A minibinder against a Pseudomonas DUF2195 family protein

A lone arginine stands out among the leucines and prolines of the site on this target, a DUF2195 family protein from Pseudomonas. Near it lie an exposed strand and the end of the target chain. All structures and outcomes here come from computation, and none has been confirmed by experiment.

Target: MLRTRLLVCLCLLSPLACSAEDIRLDNELADCAAVRLAPLAVQGNLATVEGDVELSKPIGDCACFSALARYTSSVEVEGVEQVLQQGLVNLKTGGKKTLVLASDPALIQGETTILTLSCAPPL

Starting binder: NYYFDDDDDFYYFYKFLKKFAKEKGLDVKVIFDGDTFYFFFYRNGDSVVIDDEEIYEAFYEKLREN

A model of the two together, with the target as the first chain:
């Protein structure tokens, strides 16, 4: 599968040739919260990723208003980011967090997914 | 240093999202999943994404009214 995809890229062929299930993490909170991402998963109609969060210090020390962070999931189509999902994640404690990347896995098929993590606005 | 341990803040934001969607002629689904809060807007079954800035600005405007 992987080697066949390299050949298809030369031929400008099908979306199945783009197997980039990679998630690029843009972690603005990296000084406080390290995140390791598991591979993309599909559960029913949802595309998800599990992030394992390790807190070296509370995210308030990274200028957040609270332990609440916000995330977005997007894809880049022809150089333009298109947001697919938004939400909030509680980082008061570390550990495993499951994030929804898309409400339909077909939306990220063949695309690089960009996951952005930043401070949530105060609630 | 920060305010997180107040379940009332999530409840107010949830109620706001329901109102916000209704005022825009949208449906909204809100999901709590342990440490994660996320939401979807729909128009006639089609997914609609609204910029975070528009959502939070409207939320803060509503808070100032109270």
């Amino acid at each position: 599968m992987l080697r066949t995809r390299l050949l298809v890229c030369l031929c400008l062929l099908s979306p199945l040739a783009c197997s980039a299930e990679d998630i690029r993490l843009d972690n603005e909170l990296a000084d406080c919260a390290a995140v390791r991402l598991a591979p993309l998963a599909v559960q029913g109609n949802l595309a998800t990723v599990e992030g394992d969060v390790e807190l070296s210090k509370p995210i308030g020390d990274c200028a957040c208003f609270s332990a609440l962070a916000r995330y977005t999931s997007s894809v880049e189509v022809e150089g333009v980011e298109q947001v697919l999902q938004q939400g909030l994640v509680n980082l008061k404690t570390g550990g495993k967090k499951t994030l929804v990347l898309a409400s339909d896995p077909a939306l990220i098929q063949g695309e690089t997914t960009i996951l952005t993590l930043s401070c949530a606005p105060p609630l | 240093n920060y305010y997180f341990d107040d379940d009332d803040d999530f409840y107010y934001f949830y109620k706001f999202l329901k109102k916000f969607a209704k005022e825009k002629g949208l449906d909204v689904k809100v999901i709590f999943d342990g440490d994660t809060f996320y939401f979807f807007f729909y128009r006639n079954g089609d997914s609609v994404v609204i910029d975070d800035e528009e959502i939070y600005e409207a939320f803060y405007e509503k808070l100032r009214e109270n």

The 66-residue binder lays its second strand against the target strand from Gln85 to Asn90. Aromatic residues from its opening loop and first helix cover the target's Leu68, Leu88 and Leu123, while its second helix reaches Arg70, Pro121 and Pro122. Each trial modifies the best design so far and is compared with it.

Trial 1 is S47I, at a binder loop serine with no steady target contact. Predicted binding goes down, and the starting design stays. Ile47 only grazes the target's Ser103, so the contacts do not explain the loss; a branched side chain may suit this loop poorly.

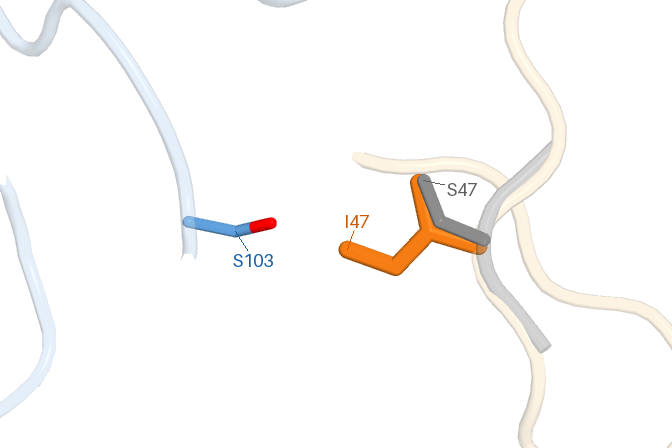
S47I near the target's Ser103, with the old side chain in gray, the new one in orange and target residues in blue. Here and below, any dashes link polar atoms that lie close in one sampled model; the text goes by what most predictions agree on, which may be fewer bonds.

Trial 2, Y56F, removes the hydroxyl from a tyrosine in the binder's second helix that rests on the target's Pro121. With Y56F, modelled binding appears diminished, and the substitution is left behind. The variant has no reliable pose, so the cause is uncertain, but a ring alone seems insufficient here.

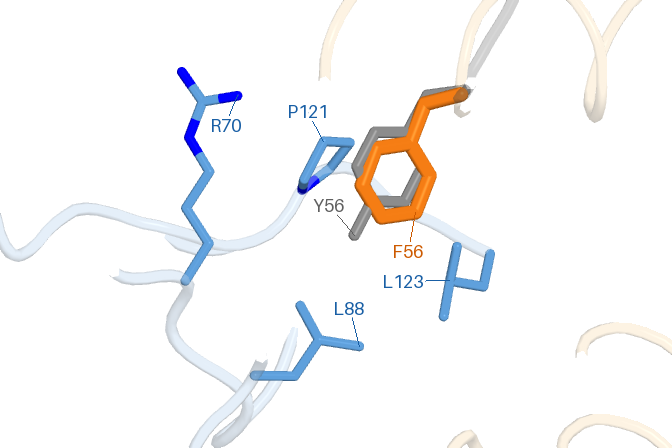
Y56F with the target's Arg70, Leu88, Pro121 and Leu123.

Trial 3, Y60E, changes a tyrosine one turn further along, which lies against the target's Pro122 and hydrogen-bonds to its backbone. Predicted binding stays put, and Tyr60 is retained. Glu60 merely brushes Pro121 and Pro122, suggesting that the tyrosine's contacts are dispensable.

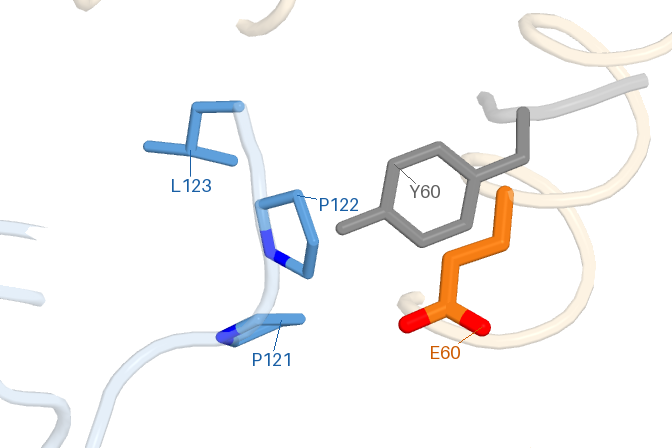
Y60E with the target's Pro121, Pro122 and Leu123.

Trial 4, F37Y, adds a hydroxyl to a residue in the binder's second strand that pairs backbones with the target's Leu88 and presses on its side chain. The variant is dropped, as it is predicted to bind worse. Its placement is uncertain, though a polar tip would plausibly be unwelcome among the target's leucines.

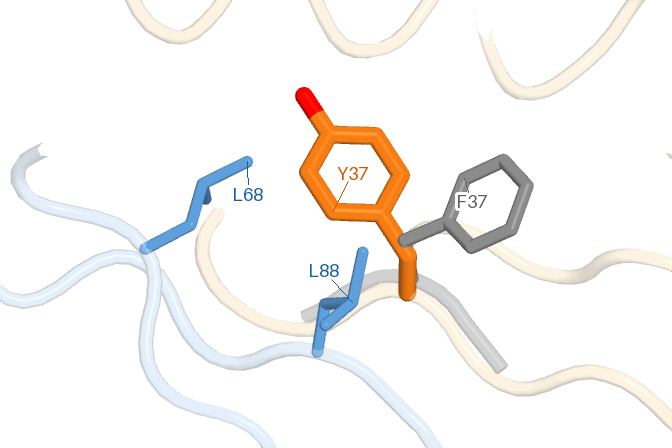
F37Y with the target's Leu68 and Leu88.

Trial 5 combines D33V and Y56M. The binder's loop residue Asp33 scarcely reaches the target's Thr98, and Tyr56 rests on Pro121. The pair is strongly unfavorable in the prediction and is discarded. No dependable pose emerges, and the blame cannot be divided, although the result fits a preference for tyrosine at position 56.

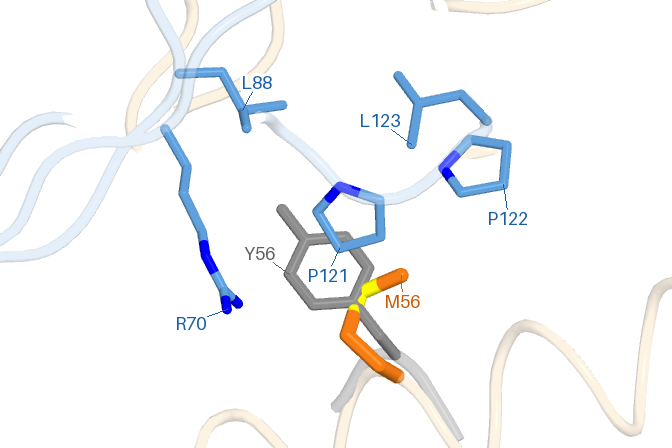
Y56M, with the variant laid onto the earlier design's pose, beside the target's Arg70, Leu88 and Pro121 to Leu123.

Trial 6, T36S, trims a methyl group from a binder strand threonine that hydrogen-bonds to the backbone of the target's Thr98. Computed binding falls, so Thr36 stays. Ser36 keeps the bond, but contacts shift elsewhere: the binder's Val49, Asp52 and Tyr56 meet the target's Leu84, Thr72 and Arg70, respectively, while Tyr60 loses its bond to Pro122. Threonine's branched shape may help hold the strand in position.

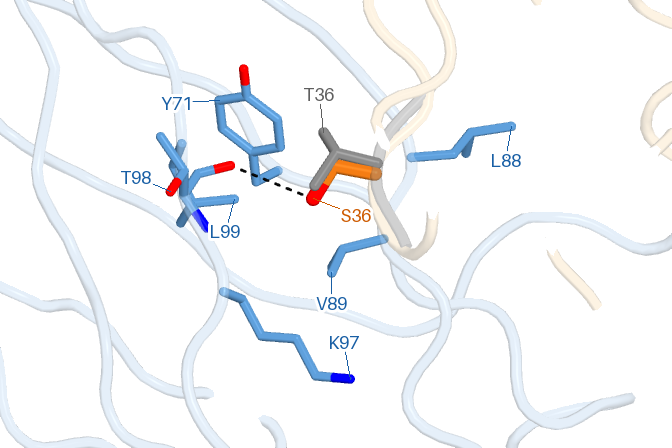
T36S with the target's Tyr71, Leu88, Val89 and Lys97 to Leu99.

Trial 7, E61K, reverses a charge on the binder's second helix, at a residue with no lasting target contact. Predicted binding appears unaffected, and the substitution is not adopted. Lys61 also stays clear of the target, which probably explains the indifference.

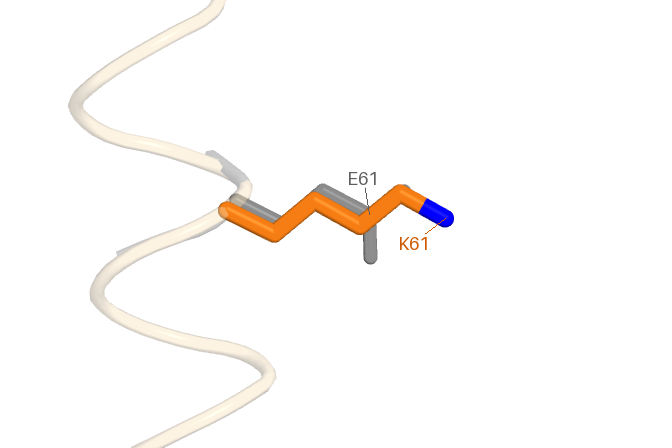
E61K, with no target residue close enough to be drawn.

Trial 8 pairs F4R with F13L. Phe4, in the binder's opening loop, sits against the target's Ala67, Leu68 and Asn90, and Phe13, in the first helix, covers Leu88 and Leu123. Modelled binding goes down, and both phenylalanines stay. Arg4 only skims Leu123, and Leu13 holds just Leu88. The binder's Asp6 gains a hydrogen bond to the target's Asn90, but Asp52 loses its salt bridge to Arg70. Thinner hydrophobic cover or the missing bridge could be responsible, and neither substitution can be singled out.

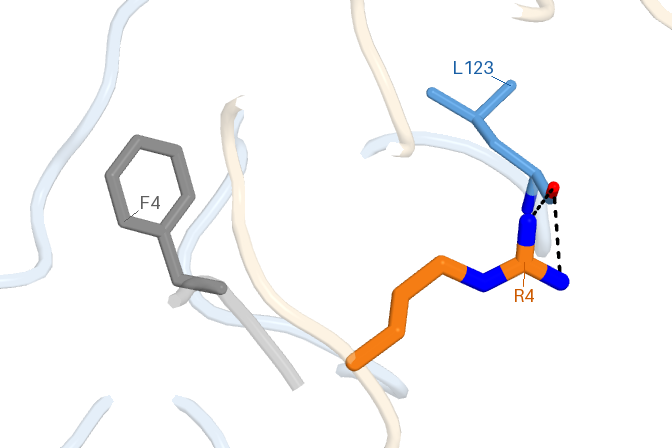
F4R near the target's Leu123, with the old binder laid onto the new pose.

Trial 9, Y38S, shrinks a binder strand tyrosine that leans on the target's Val100. This variant is a keeper, predicted to bind better, and becomes the best design so far. Ser38 still touches Val100 and adds a hydrogen bond to the target's Tyr71, while the binder's Thr36 now meets Leu99. The small side chain probably lets the strands settle together and puts a hydroxyl within reach of a partner.

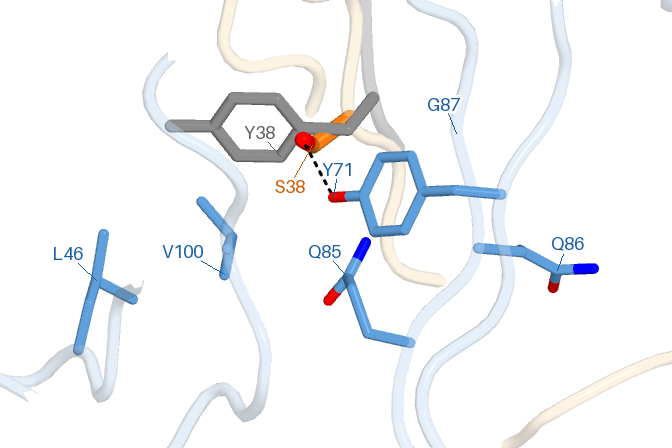
Y38S with the target's Leu46, Tyr71, Gln85 to Gly87 and Val100.

Trial 10, F41Q, replaces a binder strand phenylalanine that makes only glancing contact with the target's Gln86. The predicted effect is strongly unfavorable, and Phe41 remains. The variant cannot be placed with confidence. So faint a contact hardly explains the loss, and the ring may instead support the binder's own fold.

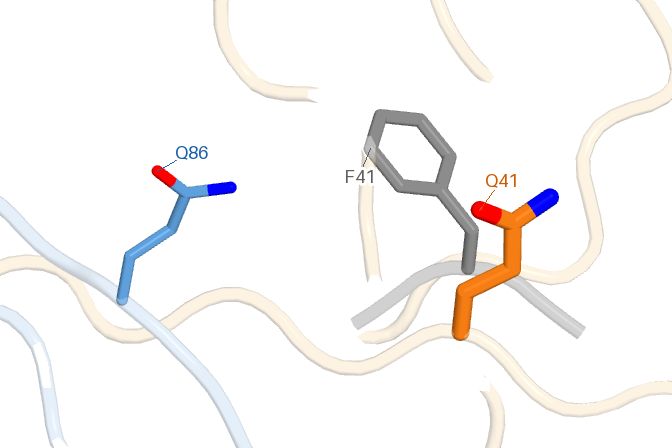
F41Q with the target's Gln86.

Trial 11, Y60F, takes the hydroxyl off the binder's Tyr60, which now lies against the target's Pro121 and Pro122. Computed binding is flat, and the tyrosine stays. Phe60 makes no steady contact, again suggesting that little depends on touching the prolines from here.

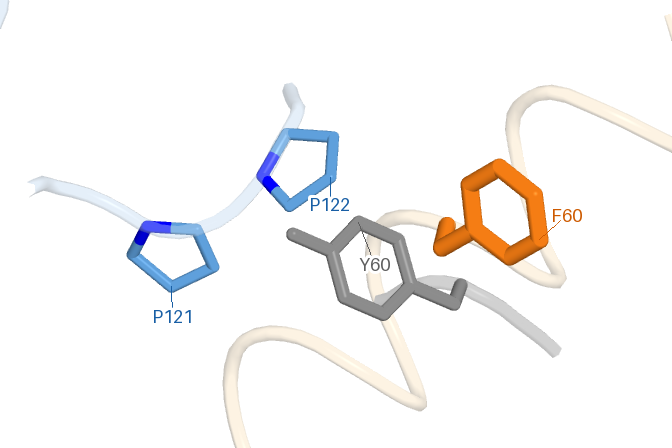
Y60F with the target's Pro121 and Pro122.

Trial 12 is F39Q. The binder's Phe39 hydrogen-bonds through its backbone to the target's Gln85 and Gln86 and lies over Gln86 and Gly87. With glutamine there, predicted binding appears diminished, so it is rejected. Gln39 barely reaches Gln85 and Gln86. The binder's Asp52 gains contact with Gln86 as Ile50 loses its bond there, and Glu53 forms a salt bridge with the target's Arg70. Glycine leaves a flat, open patch on a strand, which the ring probably covers better.

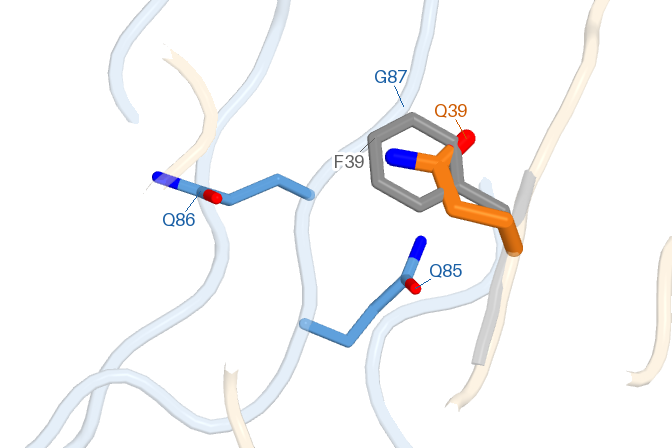
F39Q with the target's Gln85, Gln86 and Gly87.

Trial 13, I50V, shortens a binder loop residue whose backbone hydrogen-bonds to the target's Gln86. Modelled binding holds level, and Ile50 is kept. Val50 makes the same bond, which presumably has no need of the extra carbon.

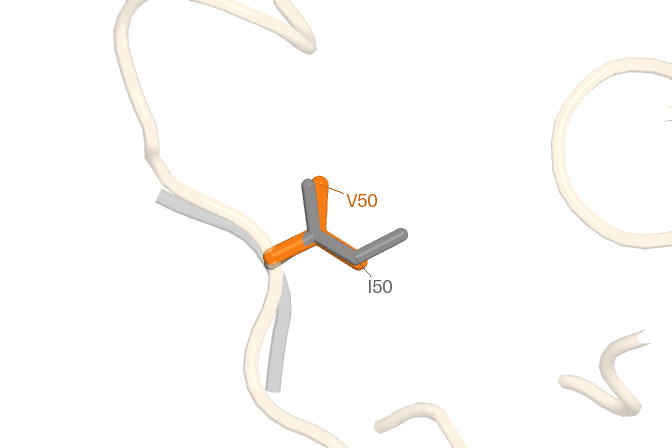
I50V, with no target residue near enough to be drawn.

Trial 14, F39L, puts leucine in place of the binder ring lying over the target's Gln86 and Gly87. The variant is predicted to bind far worse and is dropped. It yields no trustworthy pose, but taken with F39Q it suggests that this spot needs a flat aromatic face, and that hydrophobicity alone is not enough.

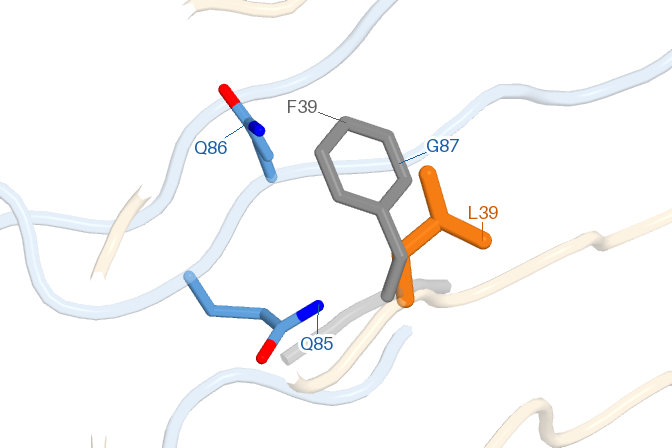
F39L with the target's Gln85, Gln86 and Gly87.

Trial 15, F4Y, adds a hydroxyl to the binder's Phe4, which in the best design so far no longer touches the target consistently. The predicted effect is favorable, and F4Y is carried forward alongside Y38S. Tyr4 has no steady contact either, so the contacts leave the gain unexplained.

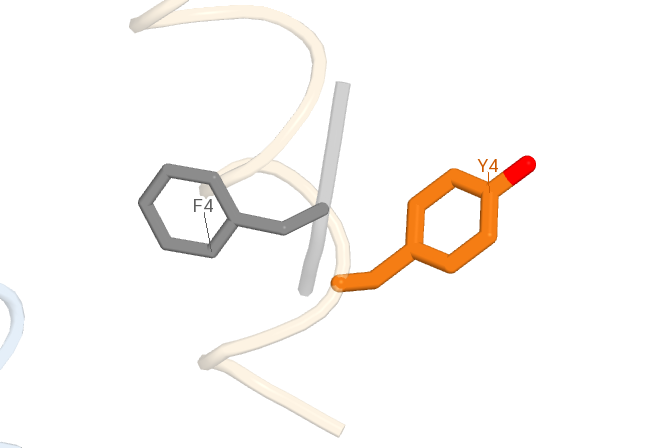
F4Y, with the old binder laid onto the new pose and no target residue close enough to be drawn.

Trial 16 combines D5F and F39Y. Asp5, in the binder's opening loop, has no stable target contact, while Phe39 bonds to the target's Gln85 and Gln86 and covers Gly87. Computed binding goes up, and both substitutions join the best design so far. Phe5 nestles against the target's Ser66, Ala67, Leu68, Asn90 and Lys92, with a backbone hydrogen bond to Lys92. Tyr39 preserves the old contacts, and the binder's Tyr3 reaches Pro122. Phe5 fills much of the patch that Phe4 covered at the start, a plausible source of the gain, but neither substitution is tested alone.

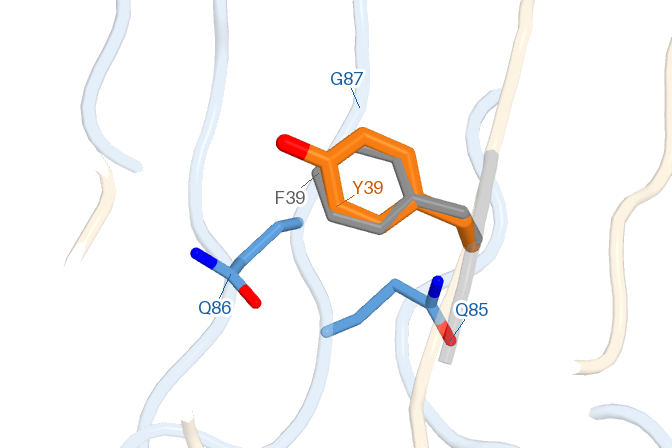
F39Y with the target's Gln85, Gln86 and Gly87.

Trial 17 pairs T36V and F40V on the binder's second strand. Thr36 touches the target's Val89, Thr98 and Leu99 and hydrogen-bonds to the Thr98 backbone, and Phe40 rests on Ser103. Predicted binding appears diminished, and neither substitution is kept. Val36 contacts Lys97 and Leu99 but cannot make the hydroxyl's bond, while Val40 only grazes Leu84, Gln85 and Ser103. The binder's opening loop also shifts, with Tyr3 leaving Pro122. Either the lost hydroxyl or the lost ring could account for the decline.

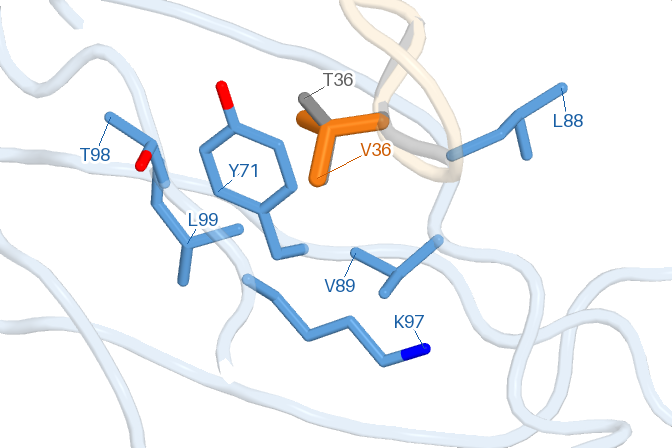
T36V with the target's Tyr71, Leu88, Val89 and Lys97 to Leu99.

Trial 18, D52T, neutralizes an aspartate in the binder's second helix that forms a salt bridge with the target's Arg70 and a hydrogen bond with Gln86. Modelled binding drops sharply, so Asp52 stays. Thr52 keeps the Gln86 bond but cannot pair charges with Arg70, the likeliest reason for the loss. Farther off, the binder's Phe5 slips away from Ala67 and Asn90.

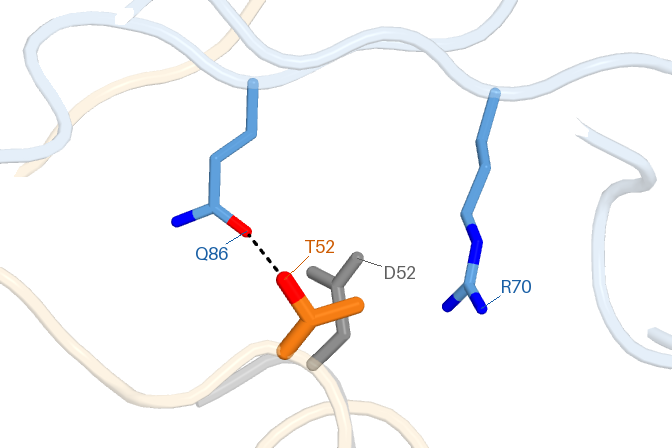
D52T with the target's Arg70 and Gln86.

Trial 19, Y60K, places a positive charge at the binder's Tyr60, which here touches the target's Pro122 and bonds to its backbone. The variant is predicted to bind far worse and is discarded. Lys60 lies against Leu123, the binder's Tyr3 moves off Pro122, and Phe5 loses Ser66 and Ala67. Since glutamate and phenylalanine were tolerated in earlier designs, the trouble is probably lysine itself, perhaps its charge or the loop shift that accompanies it.

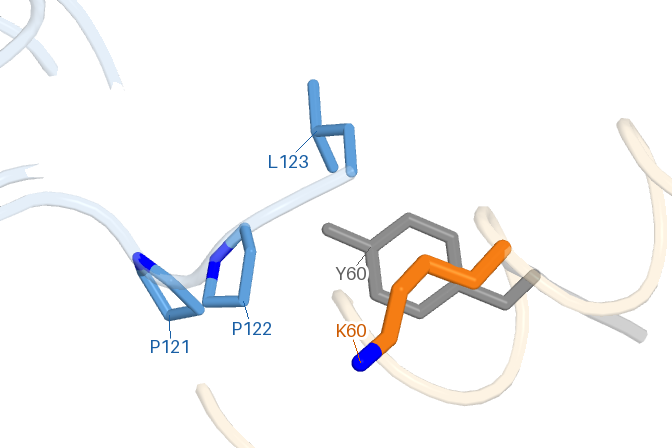
Y60K with the target's Pro121, Pro122 and Leu123.

The best design overall comes from trial 16 and carries F4Y, D5F, Y38S and F39Y. It is predicted to bind far better than the starting design, with a confidently modelled interface.

Final binder: NYYYFDDDDFYYFYKFLKKFAKEKGLDVKVIFDGDTFSYFFYRNGDSVVIDDEEIYEAFYEKLREN

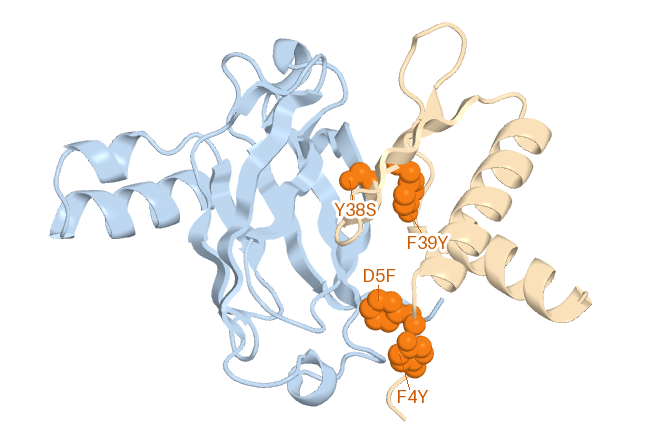
The whole final complex, with the target in pale blue, the binder in pale orange and the side chains that differ from the start as orange spheres.

Against this target, the predictions favor a binder strand paired with Gln85 to Asn90. Along that binder strand, they prefer threonine at position 36, phenylalanine at 37 against the target's Leu88, a small serine at 38 to reach Tyr71, and an aromatic ring at 39 over Gly87. The binder's Phe41 is worth keeping despite its faint contact, as is Tyr56 against the target's Pro121. The target's Arg70 appears to want an acidic partner, supplied by Asp52.

Around the target's Leu68, Leu88 and Leu123, the favored design places the rings of Phe5, Phe10 and Phe13, though none is tested alone, and tyrosine is preferred at binder position 4 for reasons that remain unclear. Binder positions 50, 60 and 61 allow some variation. The predictions argue against a nonaromatic residue at 39, an added hydroxyl at 37, a neutral threonine at 52, isoleucine at 47 and lysine at 60.